Scientist: How does the starting antibody Fv sit on its target, the UPF0215 protein NEQ431 from Nanoarchaeum equitans?

Target: MKKFARFIGIDDGYFVRNVHKKTKLIGAITKHTILDGVLSREITIDGDDVSEKIIDMIKNSNHYYQIRGIILYGITFAGFNIADVELIYKNLGLPIIIVMERPPKDIFYKAIEKYKPNGIELIKKAGPIYKTKTPFGYTYYQVYGIDKDTASNIINNLAIVSKIPEPARVAHMIARGVTKGDSSKPRAGGDSNPGPAG

Starting design: VH: QVQLQESGPGLVKPSETLSLTCTVSGYSIWDYYVHWVRQAPGKGLEWLGYIYYTGDTDYNTPFTSRLTISVDTSKNQFSLKLSSVTAADTAVYYCARDEETTEFGSGDIFEGYFDYWGQGTLVTVSS VL: EIVLTQSPDFQSVTPKEKVTITCRASQSIGSFIHWYQQKPDQSPKLLIKYASYSFHGIPSRFSGSGSGTDFTLTINSLEAEDAATYYCQQSQSWPYTFGQGTKLEIK

Predicted starting complex, target first:
């Protein structure tokens, strides 16, 4: 049972501001690294509804009581729709791991201050950023309701083809596939090779 | 094919307004920011500001009172106006693009580097 | 604002030599630094992004390293066509800033 625990990875889809008002929110449920279910909701671009949509999507799923943790790809969704990890944890009783490829720049925090100033408190709730080495490079992460060493082990157990754990990687692929029509995307600036595994 | 091309008058009188246009093609403008950068003759590069296709802008502090950057999405054009010019504003003016971050968990909205630049246009401020 | 100080300002070098250009930031910028080459009467050309990642199509003789405040652009086995001015640029904070430039000439 513990070796085959379910995790849900969460990401949002592609959008164009001033054209779209909403985009998709995708939950990918894995049993270990094998896709076991897909959940979807819509969220408001630059809105305030992502936390409630995460809660609703998980709580009303057939998988709720089997899910052991939530893996968020970043704390922001659909632009400046910012996850409240405290609210999500209180409502679901599930540990939260936020994964990132790089630590945020100062520019990110300045953008939040400018465009979503009441989101600063939500960002503070996510706590300090840790890093863990995987076979594919360093993964950066934050935790809520779980200690950092347990989260590091979960990340390493689920990161089988990239430094991003499978639940989050699959959620990203589905979200882009259903909103942009193709989950594949060249890297910015002409397909550079990031990192040593390249 | 990605292209950015600056255009506008090459000579501007002191105290008047410098006005330039950057016309872009070959890419989806919703995925990129356009930045303006200038280079005085024989000098280094100076960042002026950026604009998003939505009209959102920010300017380098010394220019906030004189600089206006705008966009006409129907023409794929980004414009720069710099008022009350002096000889110190003589420079080659570039537009350059900076991709919006779409990778997982970068914690950022800008990639932060300029992958494509216009050819630049020299503007001389002379009486 | 973050000041980038390059060294040297100027260097005259012989083809096939190894060239090292440094860029020092006035405060930590992680790896958010990028390197450009600018030839006379041309716009800048991106060489290296995020301190060490080569842009597409850039010759393998160009490499970058560093983290925090101290960064290096290295040209292994310099070629005559590498005569240019080189700039570092940071993207950690507004405003984006550039180093003052390093001019390389070929003997």
């Amino acid at each position: 049972m513990k070796k085959f625990a379910r995790f849900i990875g969460i990401d949002d889809g592609y959008f164009v501001r001033n054209v779209h008002k909403k985009t998709k929110l995708i939950g990918a449920i894995t049993k270990h690294t094998i896709l076991d279910g897909v959940l979807s909701r819509e969220i408001t671009i630059d809105g305030d509804d992502v936390s409630e949509k995460i809660i609703d999507m998980i709580k009303n799923s057939n998988h709720y009581y089997q899910i052991r943790g939530i893996i968020l790809y970043g704390i922001t969704f659909a632009g400046f729709n910012i996850a409240d990890v405290e609210l999500i944890y209180k409502n679901l009783g599930l540990p939260i791991i936020i994964v990132m490829e790089r630590p945020p720049k100062d520019i990110f925090y300045k953008a939040i201050e400018k465009y979503k100033p009441n989101g600063i408190e939500l960002i503070k709730k996510a706590g300090p950023i840790y890093k863990t080495k995987t076979p594919f490079g360093y993964t950066y992460y934050q935790v809520y309701g779980i200690d950092k060493d347990t989260a590091s082990n979960i990340i390493n157990n689920l990161a089988i083809v990239s430094k991003i754990p499978e639940p989050a990687r699959v959620a990203h692929m589905i979200a882009r596939g259903v909103t942009k029509g193709d989950s594949s995307k060249p890297r910015a600036g002409g397909d550079s090779n990031p990192g040593p595994a390249g | 094919q990605v292209q950015l091309q600056e255009s506008g008058p090459g000579l501007v009188k002191p105290s008047e307004t410098l006005s330039l246009t950057c016309t872009v093609s070959g890419y989806s403008i919703w995925d990129y920011y356009v930045h303006w950068v200038r280079q005085a003759p024989g000098k280094g590069l100076e960042w002026l500001g950026y604009i998003y296709y939505t009209g959102d802008t920010d300017y380098n502090t010394p220019f906030t009172s004189r600089l206006t950057i705008s966009v006409d999405t129907s023409k794929n054009q980004f414009s720069l106006k710099l008022s009350s010019v002096t000889a110190a504003d003589t420079a080659v003016y570039y537009c350059a693009r900076d991709e919006e971050t779409t990778e997982f968990g970068s914690g950022d909205i800008f990639e932060g580097y300029f992958d494509y630049w216009g050819q630049g246009t020299l503007v001389t401020v002379s009486s | 604002e973050i000041v980038l100080t390059q060294s040297p300002d100027f260097q005259s070098v012989t083809p096939k030599e190894k060239v090292t250009i440094t860029c020092r930031a006035s405060q930590s910028i992680g790896s958010f630094i990028h390197w450009y080459q600018q030839k006379p009467d041309q716009s800048p050309k991106l060489l290296i992004k995020y301190a060490s990642y080569s842009f597409h199509g850039i010759p393998s003789r160009f490499s970058g390293s560093g983290s925090g405040t101290d960064f290096t652009l290295t040209i292994n086995s310099l070629e005559a066509e590498d005569a240019a001015t080189y700039y570092c640029q940071q993207s950690q904070s507004w405003p984006y800033t550039f180093g003052q430039g390093t001019k390389l000439e070929i003997k």

Colleague: The structures and effects here are all computed by modelling the interface, not measured. Numbering is sequential along each chain; H: and L: mark the heavy and light chains, and target residues have no prefix.

CDR-H1 and CDR-H2 meet Y14, V16 and R17, with CDR-H2 also reaching K114 and Y115. CDR-H3 touches R17, Y73, K105, I107 and H172. The light chain lies along R102, K105, D106 and I107 and reaches the target's tail.

Scientist: Each trial builds on the incumbent, the best design so far. What comes of H:D56->W + H:G107->Q?

Colleague: Predicted binding is essentially unchanged, so the start remains the incumbent. The tryptophan keeps the aspartate's contact with Y115 and adds R17 and F80. The glutamine rests against M100, P104 and F108, where glycine made only glancing contacts. But the pose shifts and backbone hydrogen bonds to K114 and K105 disappear, perhaps cancelling the gains.

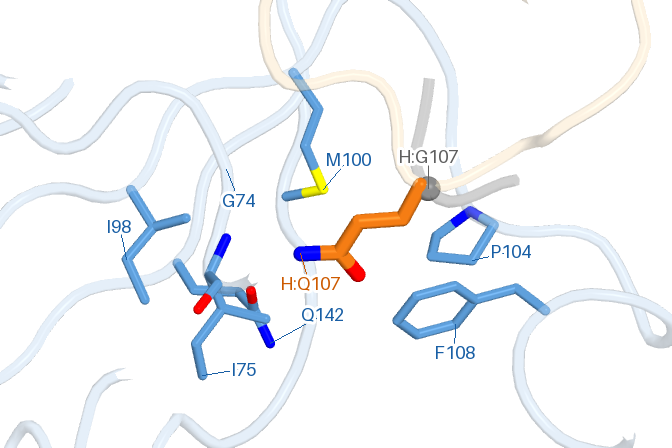
H:G107->Q near M100, P104 and F108, with the old residue gray, the new one orange and target residues blue. Here and below, any dashes link polar atoms that lie close in one sampled model; the discussion ignores those that don't recur across predictions.

Scientist: What about L:Y53->M + L:Y96->F?

Colleague: The pair is predicted to diminish binding and is dropped. L:Y53 lies against P194 and G195, and L:Y96 against I107. One loses its ring and the other its hydroxyl, but the variant has no reliable pose to show which matters.

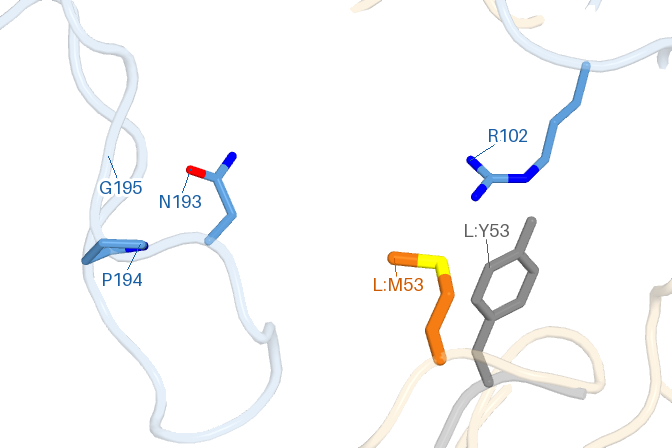
L:Y53->M with R102, P194 and G195.

Scientist: And H:F104->Y + L:Y53->E?

Colleague: This is predicted to boost binding greatly and becomes the incumbent. In a shifted pose, L:E53 trades the tail contacts for a salt bridge with R102, a plausible gain from matching charges. H:Y104 gives up the phenylalanine's contacts with Y73 and H172 and merely brushes M100, which hardly explains a benefit. Neither substitution can take the credit alone.

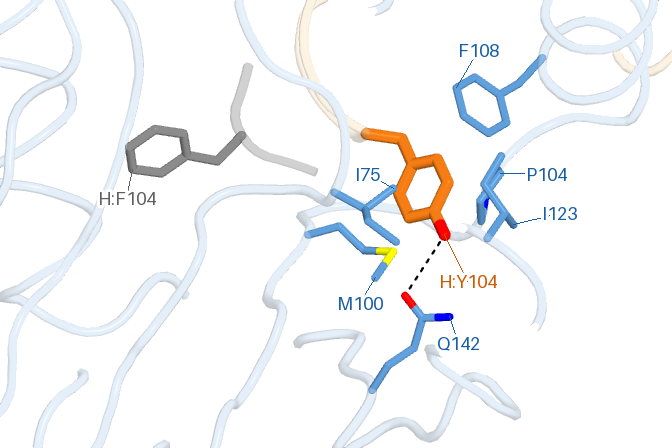
H:F104->Y near M100, P104 and F108, with the old binder laid onto the new pose.

Scientist: From there, how does H:I109->F + L:F32->R fare?

Colleague: It is predicted to be very harmful, and the incumbent stays. H:I109 normally rests on F108, and L:F32 on R102, P103 and K105. The variant cannot be placed with confidence. Arginine might be repelled by those two basic residues, or the larger phenylalanine might crowd F108.

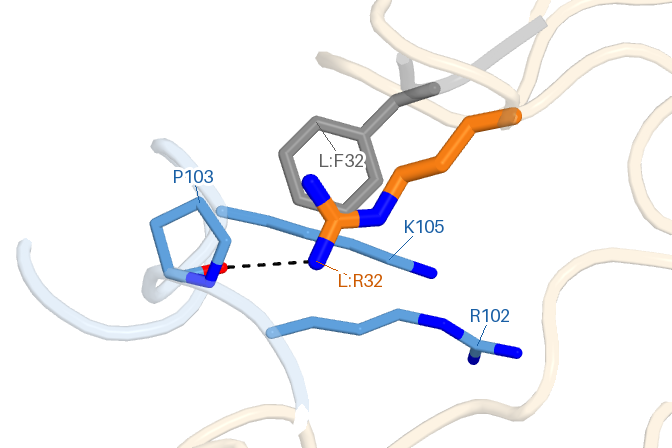
L:F32->R beside R102, P103 and K105.

Scientist: What does H:Y52->S do alone?

Colleague: It is predicted to diminish binding sharply, so tyrosine stays. That CDR-H2 ring only grazes R17, and the serine variant has no dependable pose, so contacts don't explain the size of the loss. The ring may support the neighbouring loops.

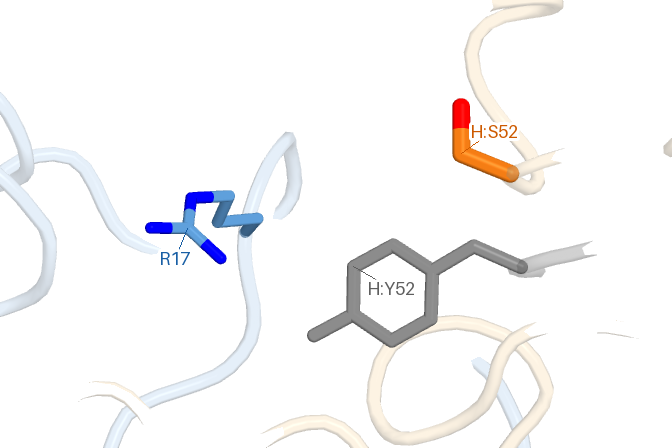
H:Y52->S next to R17.

Scientist: How about H:D31->Y + H:T54->N?

Colleague: Together they are predicted to be severely harmful, and neither is kept. In the incumbent, H:D31 hydrogen-bonds to Y14 and pairs with K180, while H:T54 only skims R17 and N18. The new pose is uncertain, but tyrosine cannot form that salt bridge, making the lost aspartate the likelier cause.

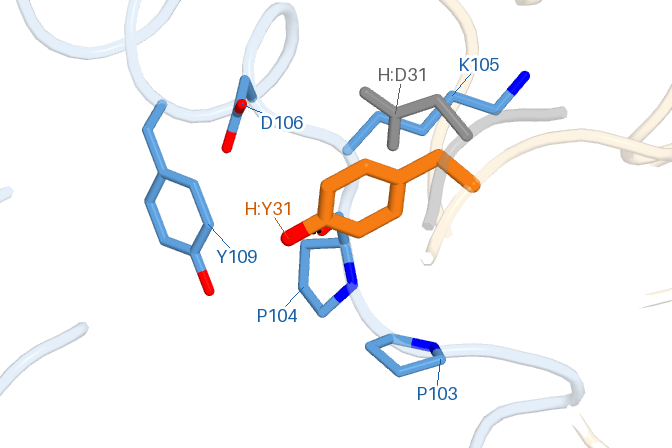
H:D31->Y with P103, K105 and D106, the old binder overlaid on the new pose.

Scientist: What happens with L:F32->Y + L:Q92->N?

Colleague: They are predicted to boost binding slightly, and both carry forward. L:Y32 keeps a ring against R102 and K105 and adds a hydrogen bond to the P103 backbone, which may account for the gain. The shorter L:N92 loses packing against D106 but preserves the backbone hydrogen bonds with D106 and I107. Elsewhere, L:H56 gains a hydrogen bond to R187, and H:I109 leaves F108.

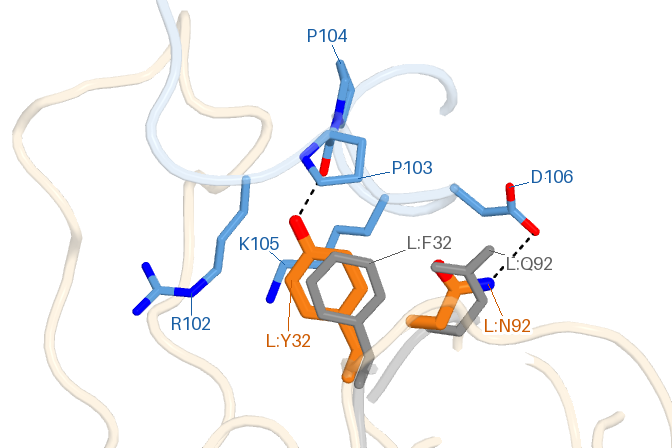
L:F32->Y + L:Q92->N along the target from R102 to D106.

Scientist: And the trial of H:T54->L + L:H56->V?

Colleague: It is predicted to be harmless but no help, so the incumbent stands. Leucine settles against R17 and N18, which threonine scarcely reaches, while valine loses the histidine's bond to R187. The pose shifts, adding tail contacts but breaking salt bridges to K180 and K185, so gains and losses may balance.

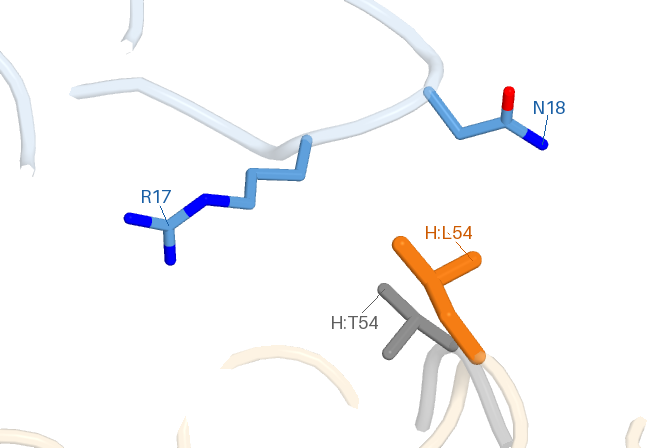
H:T54->L beside R17 and N18.

Scientist: What is the effect of H:W30->D + H:E99->W?

Colleague: This variant is predicted to diminish binding and is set aside. H:D30 still touches V16, as tryptophan does. H:W99 lies against R187 and P194 but forfeits the glutamate's salt bridge with K185, and the shifted pose also breaks the bridge from H:D31 to K180. The new packing probably fails to repay those charge pairs.

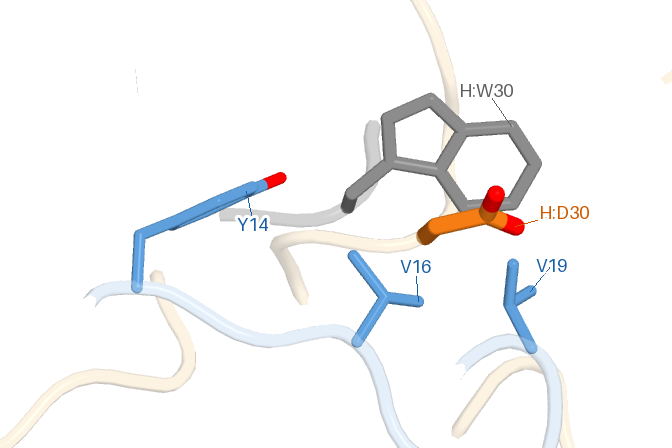
H:W30->D near Y14, V16 and V19.

Scientist: What about H:W30->H + L:Y32->L?

Colleague: That combination is predicted to be very harmful and is not kept. It replaces the tryptophan on V16 and the tyrosine that lies on R102 and K105 and bonds to P103. No trustworthy pose emerges. Leucine has neither a flat ring nor a hydroxyl, which could explain the loss, though histidine may contribute.

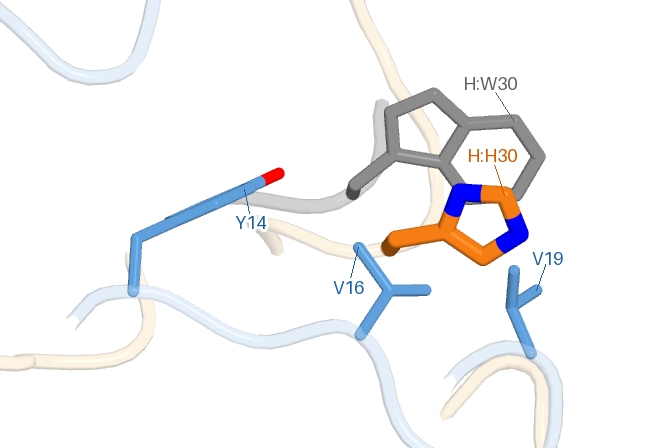
H:W30->H near Y14, V16 and V19.

Scientist: And H:W30->N + H:T102->K?

Colleague: These are predicted to be helpful, giving a new incumbent with a shifted pose. Asparagine retains the V16 contact, so that contact seems not to need a large ring. Where threonine only brushes H172 and R176, H:K102 lies against Y14 and hydrogen-bonds to the F15 backbone. Lysine's long carbon chain and terminal amine plausibly suit a ring beside a backbone carbonyl, although its effect isn't isolated.

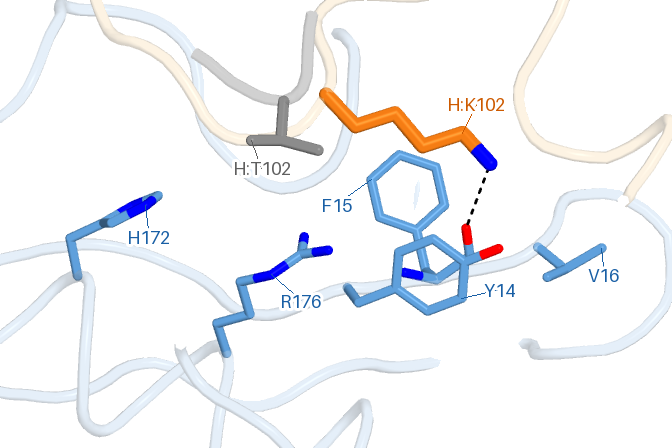
H:T102->K among Y14, F15, H172 and R176.

Scientist: How does L:S91->R fare?

Colleague: It is predicted to diminish binding greatly, so serine remains. This CDR-L3 residue sits just within reach of K105 and I107. The variant's pose is unreliable, but arginine may be too bulky there and would bring positive charge near K105.

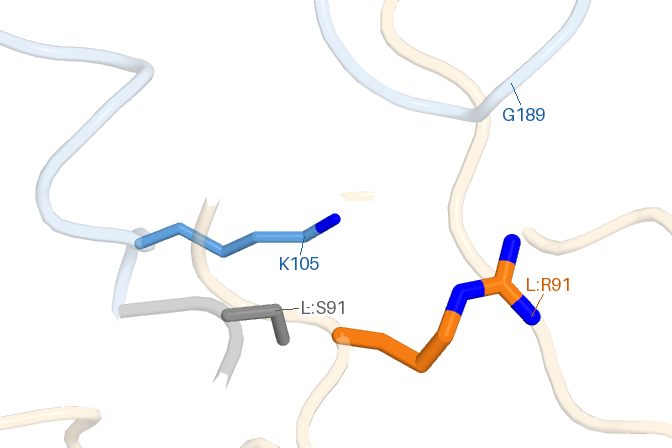
L:S91->R with K105 and G189.

Scientist: What comes of H:D58->E + H:E100->Q?

Colleague: They are predicted to be neutral, and the incumbent holds. Either acid at H:58 only grazes K114. Glutamine reduces the salt bridge with R17 to a faint contact, while the shifted pose adds contacts with G198 and Y73. That bridge may be dispensable, or the additions may compensate.

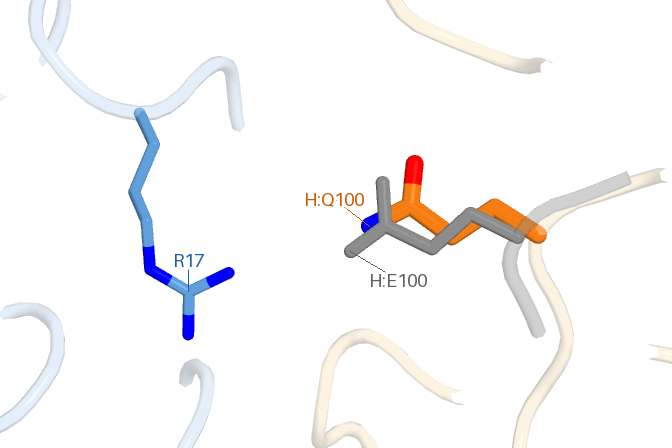
H:E100->Q next to R17.

Scientist: And H:G105->S + H:S106->V?

Colleague: The pair is predicted to be harmful and is dropped. The original residues lightly touch the surface around G74 and M100. H:S105 gains a backbone hydrogen bond to T76, and H:V106 nestles against I75, M100, P104 and F108. However, the pose moves and H:E111 loses its backbone bond to K105. The added contacts don't explain the decline; perhaps this CDR-H3 turn needs small, flexible residues.

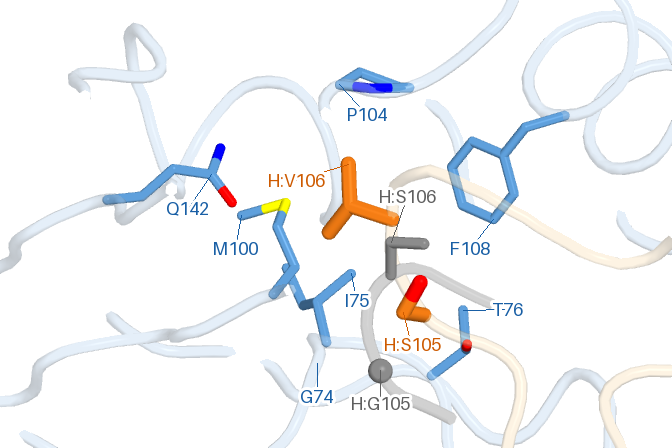
H:G105->S + H:S106->V near I75, T76, M100 and F108.

Scientist: Which design ranks highest overall?

Colleague: The one carrying H:W30->N + H:T102->K + H:F104->Y + L:F32->Y + L:Y53->E + L:Q92->N. It is predicted to bind far better than the start, with a confidently modelled interface.

Final design: VH: QVQLQESGPGLVKPSETLSLTCTVSGYSINDYYVHWVRQAPGKGLEWLGYIYYTGDTDYNTPFTSRLTISVDTSKNQFSLKLSSVTAADTAVYYCARDEETKEYGSGDIFEGYFDYWGQGTLVTVSS VL: EIVLTQSPDFQSVTPKEKVTITCRASQSIGSYIHWYQQKPDQSPKLLIKYASESFHGIPSRFSGSGSGTDFTLTINSLEAEDAATYYCQQSNSWPYTFGQGTKLEIK

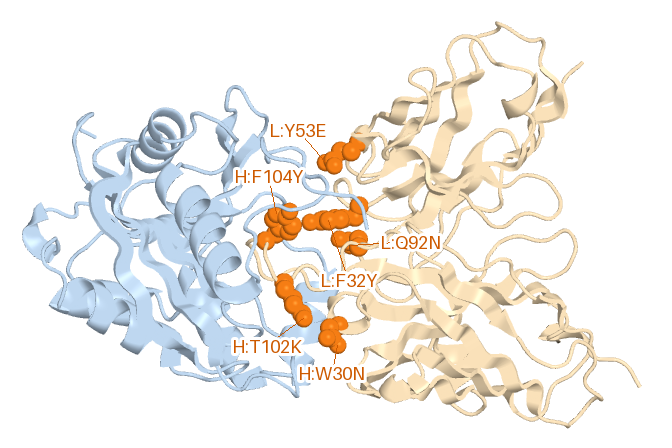
The whole final complex, with the target pale blue, the binder pale orange and side chains that differ from the start as orange spheres.

Scientist: So what does this target want from a binder?

Colleague: The predictions favor acids facing its basic residues: H:D31 at K180, H:E99 at K185 and a glutamate at R102. L:E53 initially forms that last bridge, though H:E111 supplies it in the final model.

Along the stretch from R102 to I107, they favor an aromatic ring at L:32, backbone hydrogen bonds from L:92, H:110 and H:111, and the rings of H:F110, L:W94 and L:Y96 around I107. From Y14 to R17, they favor tyrosine at H:52 and, as a pair, asparagine at H:30 with lysine at H:102.

They argue against arginine near K105 at L:32 or L:91, serine at H:52, aromatics replacing the acids at H:31 or H:99, and extra bulk at H:105 and H:106. Only the H:52 and L:91 warnings rest on single substitutions; the others are inferred from pairs. Added packing tends not to improve predicted binding when existing salt bridges or backbone hydrogen bonds are lost with it.